The target is a bacterial cyclic nucleotide-binding domain-containing protein.

Target sequence: MPSPVRHAYLAPDPTAGARMHDVPELLRAVSIFRELDADELREVAGICREEKFKSAEYIFREGETGNRLYLIVEGEVRISRVVPGSGEEALAVLKAGSLFGEMAVFDRHERSTDAISNGGTTCLTISRADFEMLLDLNRELAYKILWGTVRLLSGRLRSTNDSLRSFLAMSMF

Starting minibinder: MDEDEEERFAEEIEAALTNEVERFMASKRSSSKDLWRLLRILFRLDHGAENGDFEDILDFFFEEFS

In silico complex, binder last:
């Protein structure tokens, strides 16, 4: 005999959302999207894919062709490269709210570093093509992304560290 | 390096970037290519700042704005 409630339990409804990430809410934590309103966050969410990585799993490797950028929503990513004769050198550890992998999308097509999940990581990914289309179709959203990136960069430049201070001291001579 | 010189450097970069974004937004003829150039510049600089590679930031900044 057929189950009387079969149709009610066979397919999750993405709009129901109870057992899925609320992607717009996850995007709110990402610094360049901070100024987006709820409708704009839903537009970005519409071009996101969620990906989870196990501890020590490579997200991408240096030299690979890439056309996706990554947004960390939980966990950490180690950015590193293999230096001949020296082994792996960690360049940075990125945390939730960080963007990475964007350089292959915006500037060049090959990954310049390895990106490795540090203890388990959840990312949202966006293809270059979808991001270009979104920004072309919604210029107000694009302006908010531009301003968000300027503010992020300004904050990093003003957040002084030993490397910046040393570099500026040498450059002023 | 004193604090005034550090602040001036950060202010100069911020001002140049703000001016570029404002110029782009005010232009009636801005194209998708112009938008993508500006995004590339911003993310490239932010990538350098995030990694603490400030020599790369200066080299790229002056190449793009000289």
């Amino acid at each position: 005999m057929p189950s009387p409630v079969r149709h009610a339990y066979l397919a999750p409804d993405p709009t129901a959302g109870a057992r899925m990430h609320d992607v717009p809410e996850l995007l709110r934590a990402v610094s360049i999207f901070r100024e987006l309103d709820a409708d704009e966050l839903r537009e970005v969410a519409g071009i996101c894919r969620e990906e989870k990585f196990k501890s020590a799993e490579y997200i991408f490797r240096e030299g690979e062709t890439g056309n996706r950028l990554y947004l960390i929503v939980e966990g950490e990513v180690r950015i590193s490269r293999v230096v001949p004769g020296s082994g792996e050198e960690a360049l940075a550890v990125l945390k939730a709210g960080s963007l990475f992998g964007e350089m292959a999308v915006f500037d060049r097509h090959e990954r310049s570093t390895d990106a490795i999940s540090n203890g388990g990581t959840t990312c949202l990914t966006i293809s270059r093509a979808d991001f270009e289309m979104l920004l072309d179709l919604n210029r107000e959203l694009a302006y908010k992304i531009l301003w968000g990136t300027v503010r992020l960069l300004s904050g990093r430049l003003r957040s002084t560290n030993d490397s910046l201070r040393s570099f500026l001291a040498m450059s002023m001579f | 390096m004193d604090e005034d010189e550090e602040e001036r450097f950060a202010e100069e970069i911020e001002a140049a970037l703000t001016n570029e974004v404002e110029r782009f937004m005010a232009s009636k003829r801005s194209s998708s290519k112009d938008l993508w150039r500006l995004l590339r510049i911003l993310f490239r600089l932010d990538h350098g700042a995030e990694n603490g590679d400030f020599e790369d930031i200066l080299d790229f900044f002056f190449e793009e704005f000289s």

Every structure and every change in binding described here was computed by a prediction model, and none was measured.

We began with M25->R, in the binder's first helix, where methionine lay against the target's Y143 and W147. Predicted binding was essentially unchanged, so the starting sequence remained the baseline. Arginine kept the contact with Y143, added a hydrogen bond to it and formed a salt bridge with the target's E140, but it left W147. Several contacts elsewhere also shifted, and the gains and losses may simply have cancelled.

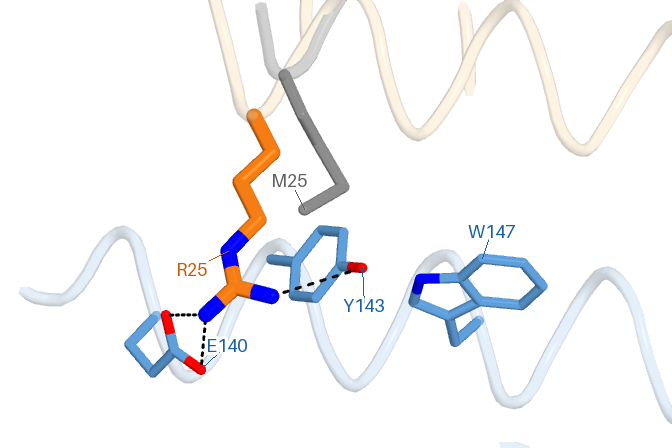
M25->R beside the target's E140, Y143 and W147, with the old side chain gray, the new one orange and target residues blue, as in all the close-ups. Throughout, dashed lines are the polar contacts of just the one model drawn; the text goes by what most predictions agree on, which may be fewer bonds.

Next came I13->W, also in the first helix, replacing an isoleucine that touched the target's L157. This design came out behind in the prediction. The model could not place it reliably, so we had no new contacts to read. Perhaps the broad indole ring needed more room than the isoleucine had occupied.

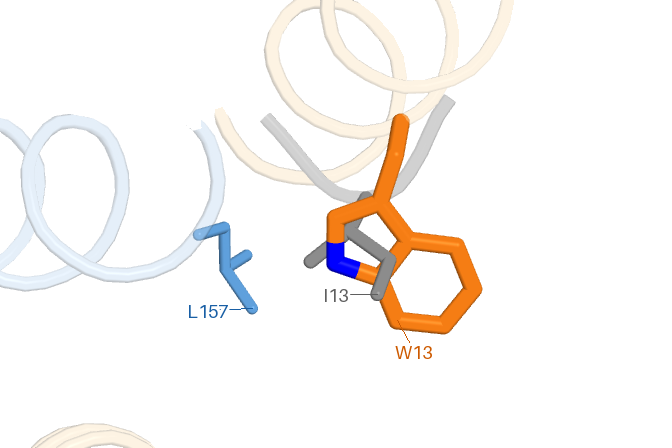
I13->W near the target's L157, with the variant laid onto the baseline's pose.

F24->Y/R44->E/L58->F made a change in each helix. F24 rested on the target's Y143 and L146, R44 grazed its M103 and D107, and L58 had no lasting contact with it. The modelled interface deteriorated. Y24 kept L146 but traded Y143 for R139, with which it made a backbone hydrogen bond. E44 touched M103, and F58 stayed clear of the target. An acid near D107 could have been unfavorable, though we could not separate the three changes.

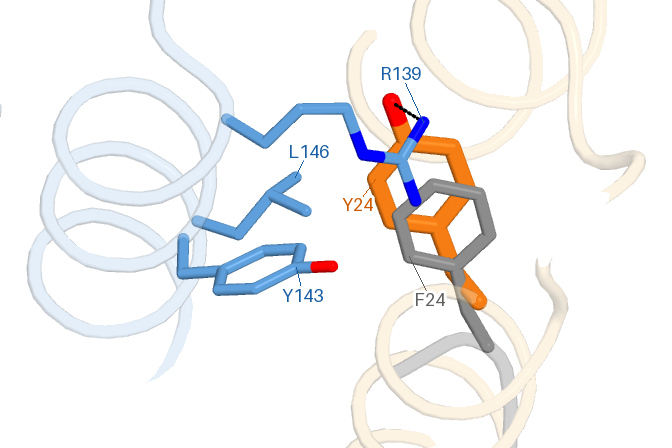
F24->Y with the target's R139, Y143 and L146.

In the second helix, we turned to L39->I/D46->I/E50->K. L39 sat against the target's F106 and L146. D46 and E50 both formed salt bridges with its R156, and D46 also touched L152. The design was predicted to bind much more weakly, and its position on the target was uncertain. Removing both acidic partners of R156 while putting a positive charge nearby was a plausible cause, although the branched isoleucine at 39 may have contributed.

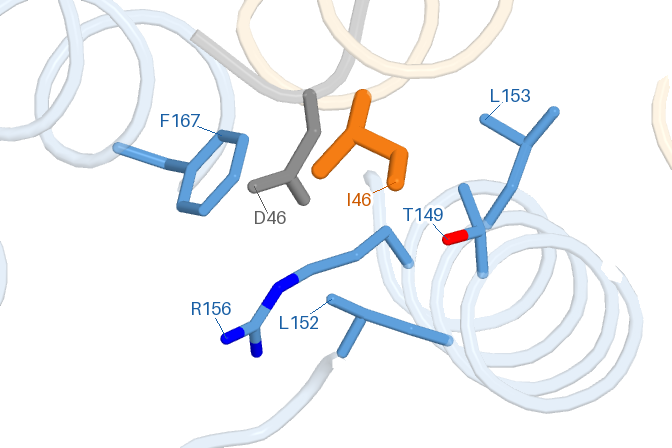
D46->I among the target's T149, L152, L153 and R156.

The next design was M25->W/H47->Y/F54->K. In the baseline, M25 touched the target's Y143 and W147, H47 touched M103, and F54, in the third helix, covered L157 and L164. Together the changes were predicted to impair binding, and no dependable arrangement emerged. Lysine would make a poor substitute for an aromatic ring against leucines, but any of the three could have been responsible.

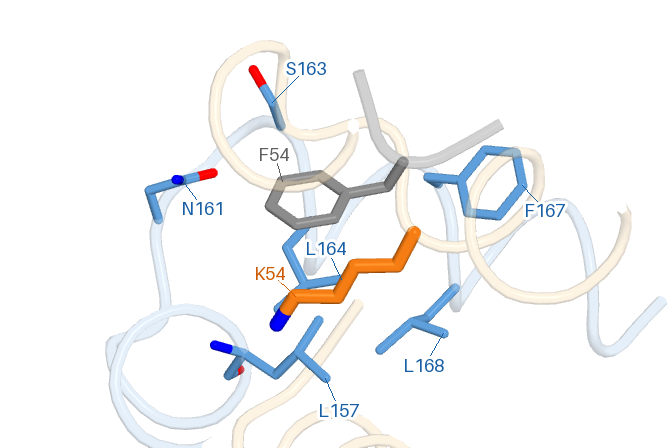
F54->K near the target's L157, L164 and F167, with the variant laid onto the baseline's pose.

With E50->D, the glutamate paired with the target's R156 lost one carbon and kept its charge. The prediction put this design behind the baseline, without settling on a binding geometry. My inference is that the right charge was not enough here, and that the acid also needed the reach of glutamate.

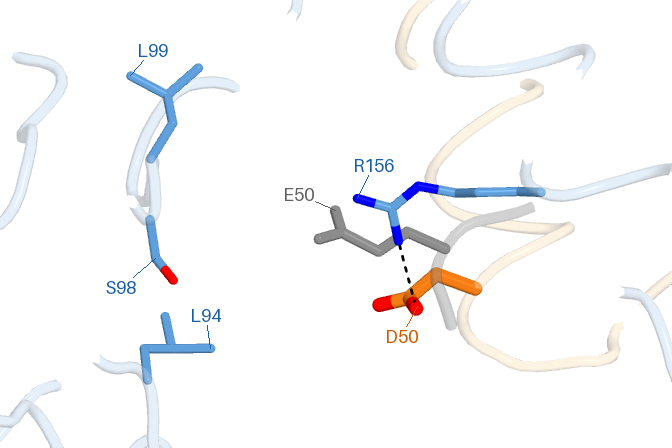
E50->D with the target's R156, L94 and L99.

R40->I replaced a second-helix arginine that lay along the target's F106 and formed a salt bridge with D107. Binding was predicted to weaken, and the docking was too doubtful to interpret. Isoleucine has neither the length nor the polar tip of arginine, and either might matter where an aromatic ring adjoins an acid.

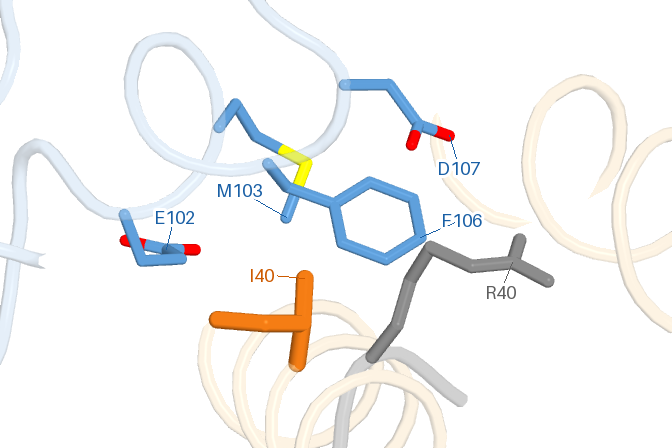
R40->I facing the target's M103, F106 and D107.

Back in the first helix, E14->Y changed a glutamate that touched the target's S154 and paired with its R158. This design came out behind in the prediction, with no trustworthy placement. The salt bridge was necessarily gone, but a large, rigid ring may also have fitted poorly against the target's helix.

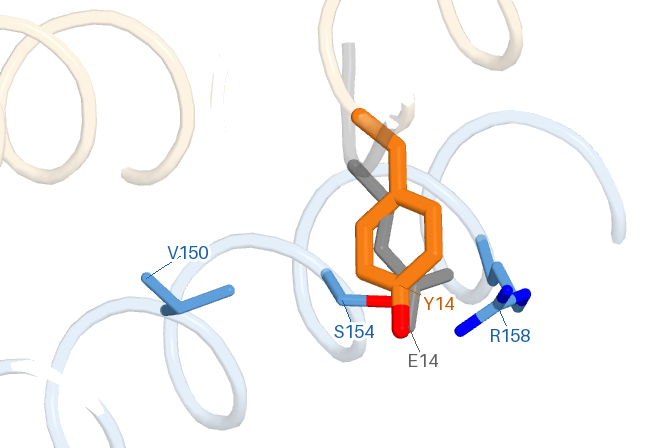
E14->Y beside the target's V150, S154 and R158.

R40->W put an aromatic side chain in place of the arginine that met the target's F106 and D107. The modelled interface deteriorated. Tryptophan only brushed M103 and F106, and the binder's H47 lost its contact with M103. The ring apparently found little packing to make up for the long, charged side chain it had displaced.

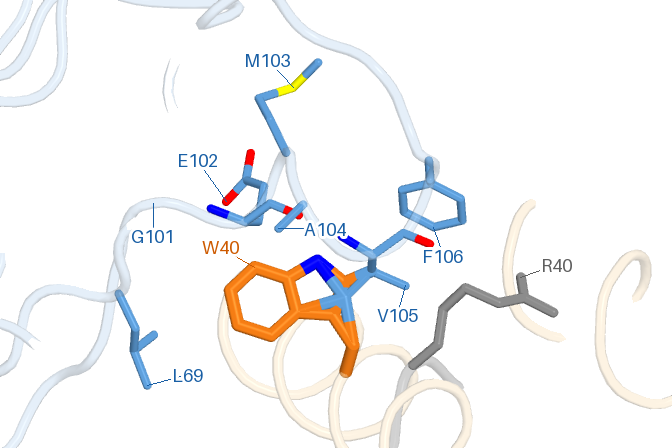
W40, from R40->W, near the target's E102, M103 and F106.

Then came L17->M, at a first-helix leucine that rested on the target's L153. This was predicted to improve binding greatly, and it became the new baseline. Yet methionine made only glancing contact with L153, and the salt bridge between the binder's E7 and the target's R158 disappeared. The contacts did not explain the gain. A flexible, unbranched side chain may have let the helices settle more comfortably.

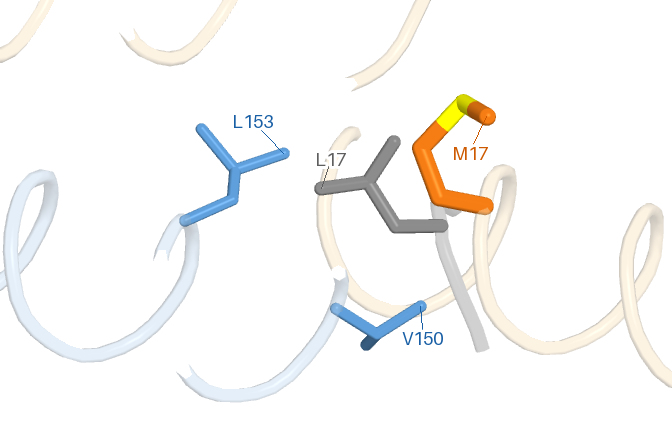
L17->M next to the target's V150 and L153.

On that background, E6->D shortened a glutamate near the binder's N-terminus that now touched the target's L164. The design was predicted to bind more weakly. Aspartate touched R165 instead, without a salt bridge, and the binder's H47 came away from M103. The shorter side chain may have offered less packing, and aspartate is also generally less comfortable in a helix.

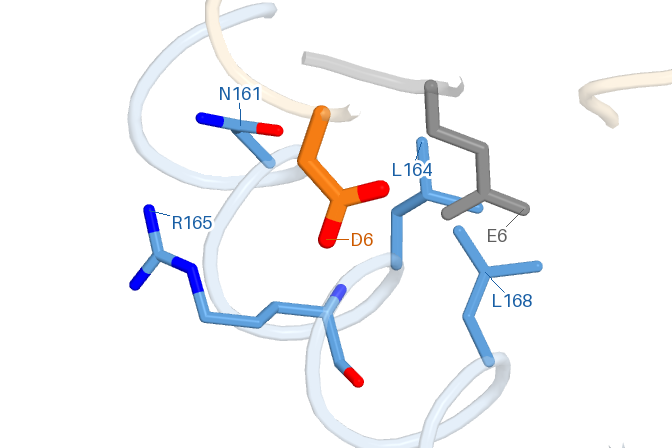
E6->D with the target's N161, L164 and R165, with the old binder laid onto the new pose.

We returned to the second helix with R40->L. In the current baseline the arginine lay against the target's F106, with no steady salt bridge to D107. The design came out far behind in the prediction. Leucine still touched F106, so that contact alone was evidently insufficient. All three hydrophobic replacements had now lost ground, suggesting that this spot near D107 favored a long, positively charged residue even without a persistent ion pair.

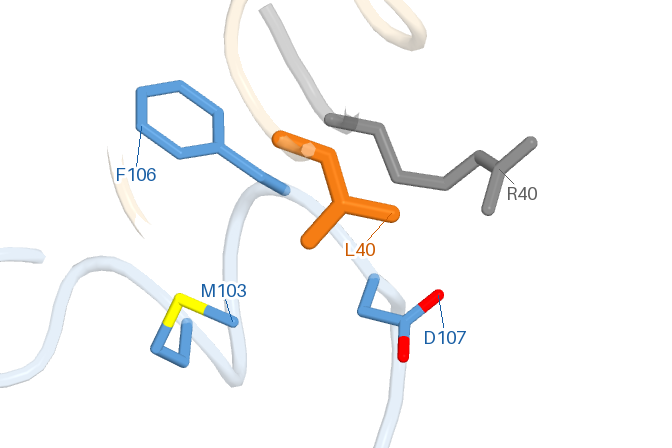
R40->L with the target's M103, F106 and D107.

A10->F/E14->D/W36->M altered two regions at once. A10 faced the target's L157, E14 hydrogen-bonded to S154, and W36, in the second helix, spread across V105, F106, R128, F131 and E132. The modelled interface deteriorated sharply, and the binder had no well-defined position. Phenylalanine could have crowded the space that alanine occupied, but this design could not tell us how to divide the blame.

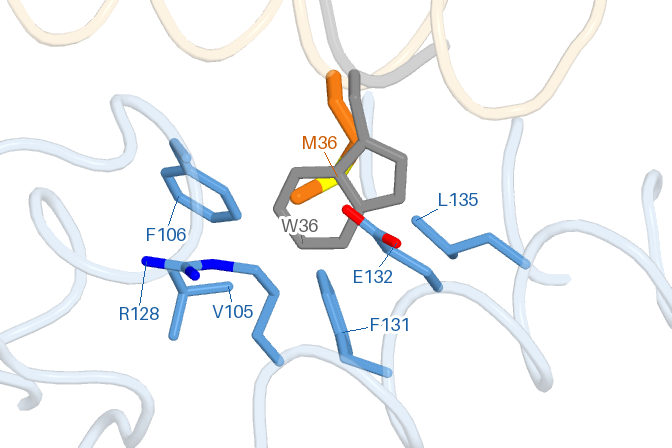
W36->M among the target's V105, F106, R128, F131, E132 and L135.

E14->L took that same glutamate, hydrogen-bonded to the target's S154, and made it aliphatic. The design was predicted to bind more tightly, and we carried it forward with M17. Leucine kept the contact with S154 without the hydrogen bond, while the binder's I13 lost touch with L157. Given the earlier tyrosine result, the site seemed to suit a medium-sized, helix-friendly hydrophobic residue, although tyrosine had been tried while the salt bridge to R158 was still present.

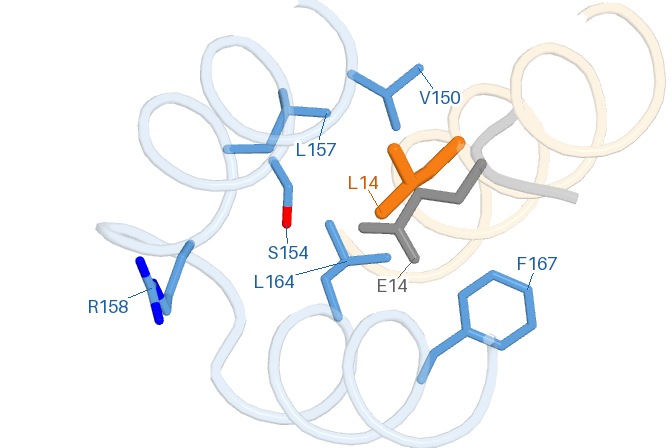
E14->L near the target's V150, S154, L157 and R158.

R44->L changed a second-helix arginine that lay against the target's M103. It was predicted to impair binding severely. Leucine touched M103 too, and nothing else shifted, so the contacts left the loss unexplained. One possibility is that positive charge was useful near the target's D107, which would also fit the earlier design containing glutamate here.

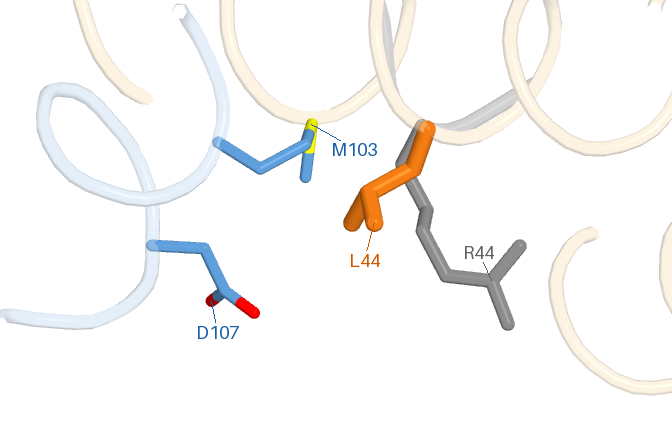
R44->L beside the target's M103 and D107.

With A10->N, a polar side chain replaced the first-helix alanine facing the target's L157. The prediction placed this design far behind the baseline. Asparagine kept L157 and even added a hydrogen bond to the target's N161, while the binder's R44 left M103 for a salt bridge with D107. So new polar contacts did not guarantee a better prediction. An amide pressed against leucine, together with asparagine's low helix propensity, may have cost more than they returned.

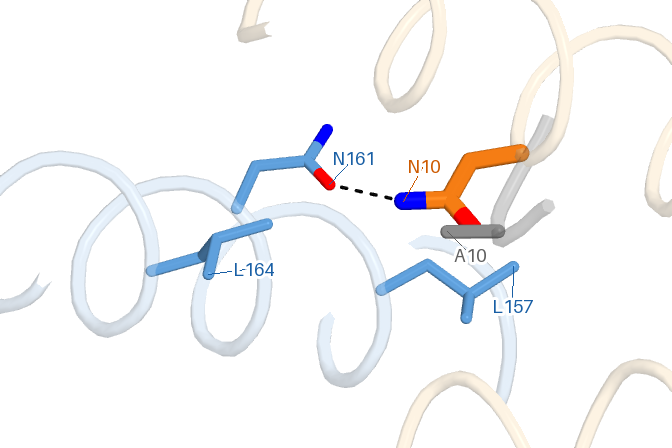
A10->N with the target's L157, N161 and L164.

D4->E lengthened an acid at the start of the first helix that made no consistent contact with the target. The modelled interface was about as good as before, and the baseline stayed. Glutamate did not engage the target either, which probably explained why this conservative swap mattered so little.

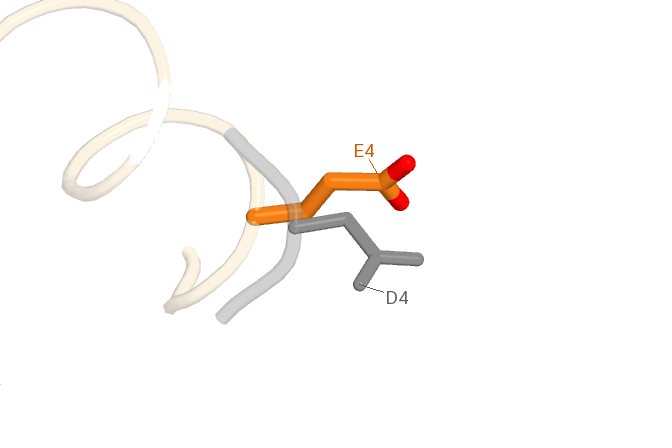
D4->E, with no target residue close enough to be drawn.

L35->A/W36->M/H47->Y lay entirely in the second helix. L35 touched the target's L135, A142 and L146, and W36 touched V105, F106, F131 and E132, while H47 by now had no stable contact. The modelled interface improved, and all three changes joined the baseline. A35 only skimmed L135 and L146. M36 gave up V105, kept the other partners and reached R128 and L135, while Y47 stayed off the target.

The binder's first helix also rearranged its contacts. V21 gained the target's Y143, F24 traded Y143 for A142 and a backbone hydrogen bond to R139, and E22 and M25 left W147. Smaller side chains at 35 and 36 may have allowed this reseating, but no change was isolated. Both M36 and Y47 had appeared in designs that came out behind, so a combination's result was a poor guide to its individual parts.

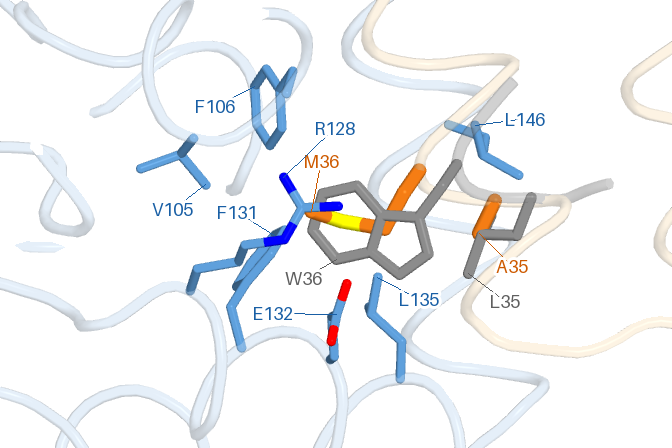
W36->M and L35->A with the target's F106, R128, F131, E132, L135 and L146.

E7->I replaced a first-helix glutamate that only lightly met the target's N161. Predicted binding held about level, and the change was not kept. Isoleucine made faint contact with N161 and R165, probably too little for its hydrophobic surface to count.

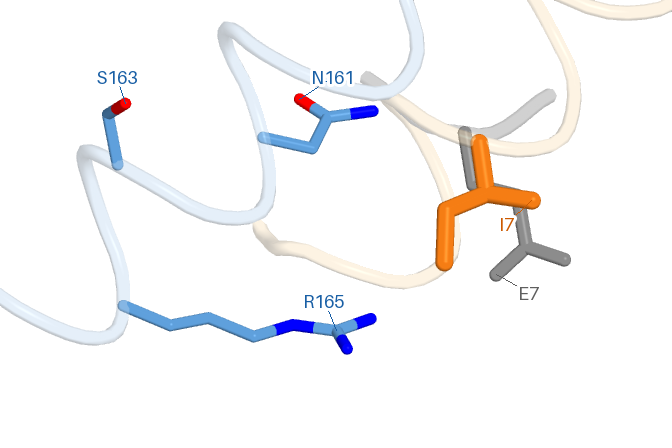
E7->I near the target's N161, S163 and R165.

The best design overall therefore carried E14->L/L17->M/L35->A/W36->M/H47->Y. It was predicted to bind much more tightly than the starting minibinder, with a confidently modelled interface.

Its sequence: MDEDEEERFAEEILAAMTNEVERFMASKRSSSKDAMRLLRILFRLDYGAENGDFEDILDFFFEEFS

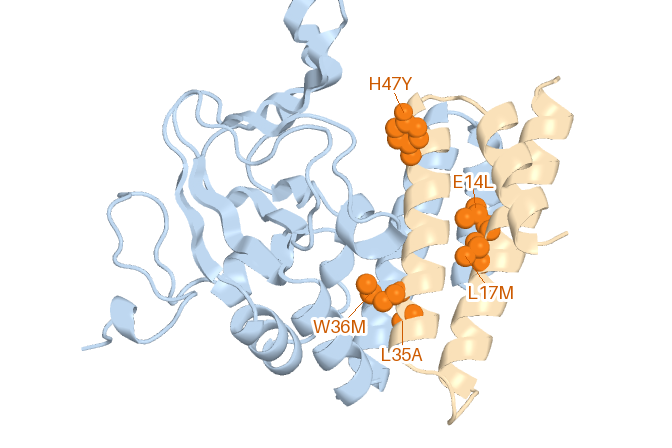
The whole final complex, with the target pale blue, the binder pale orange and side chains that differ from the start shown as orange spheres.

So what does this target want? The predictions favored a largely hydrophobic face laid along the target's helix from Y143 to L157. In the best design, the binder's A10, L14, T18, V21, F24 and M25 lined that helix from one side, joined by L38, L39, L42, L45, A49 and F54. The binder's M36, L39 and F43 covered the neighboring patch around the target's F106. Many of these positions were never changed alone, so their roles rest on modelled contacts.

The clearest predicted preferences were for small, nonpolar alanine at binder position 10, leucine at 14 and flexible methionine at 17. Alanine at 35, methionine at 36 and tyrosine at 47 were favored as a set. Around the hydrophobic face, the predictions favored acids at 46 and 50 near the target's R156, with full glutamate length at 50, and arginines at 40 and 44 near its M103, F106 and D107. The binder's residues 24, 25, 27, 30 and 32 added hydrogen bonds to the target's R139 and D136.

The predictions argued against large aromatic rings at binder positions 13 and 14, asparagine at 10, shortening the glutamates at 6 and 50, and making 40 or 44 hydrophobic. They tolerated the changes tried at 4, 7 and 25 without rewarding them. Above all, they seemed to favor side chains whose size and polarity suited their surroundings, since an extra hydrogen bond or salt bridge did not by itself bring a gain.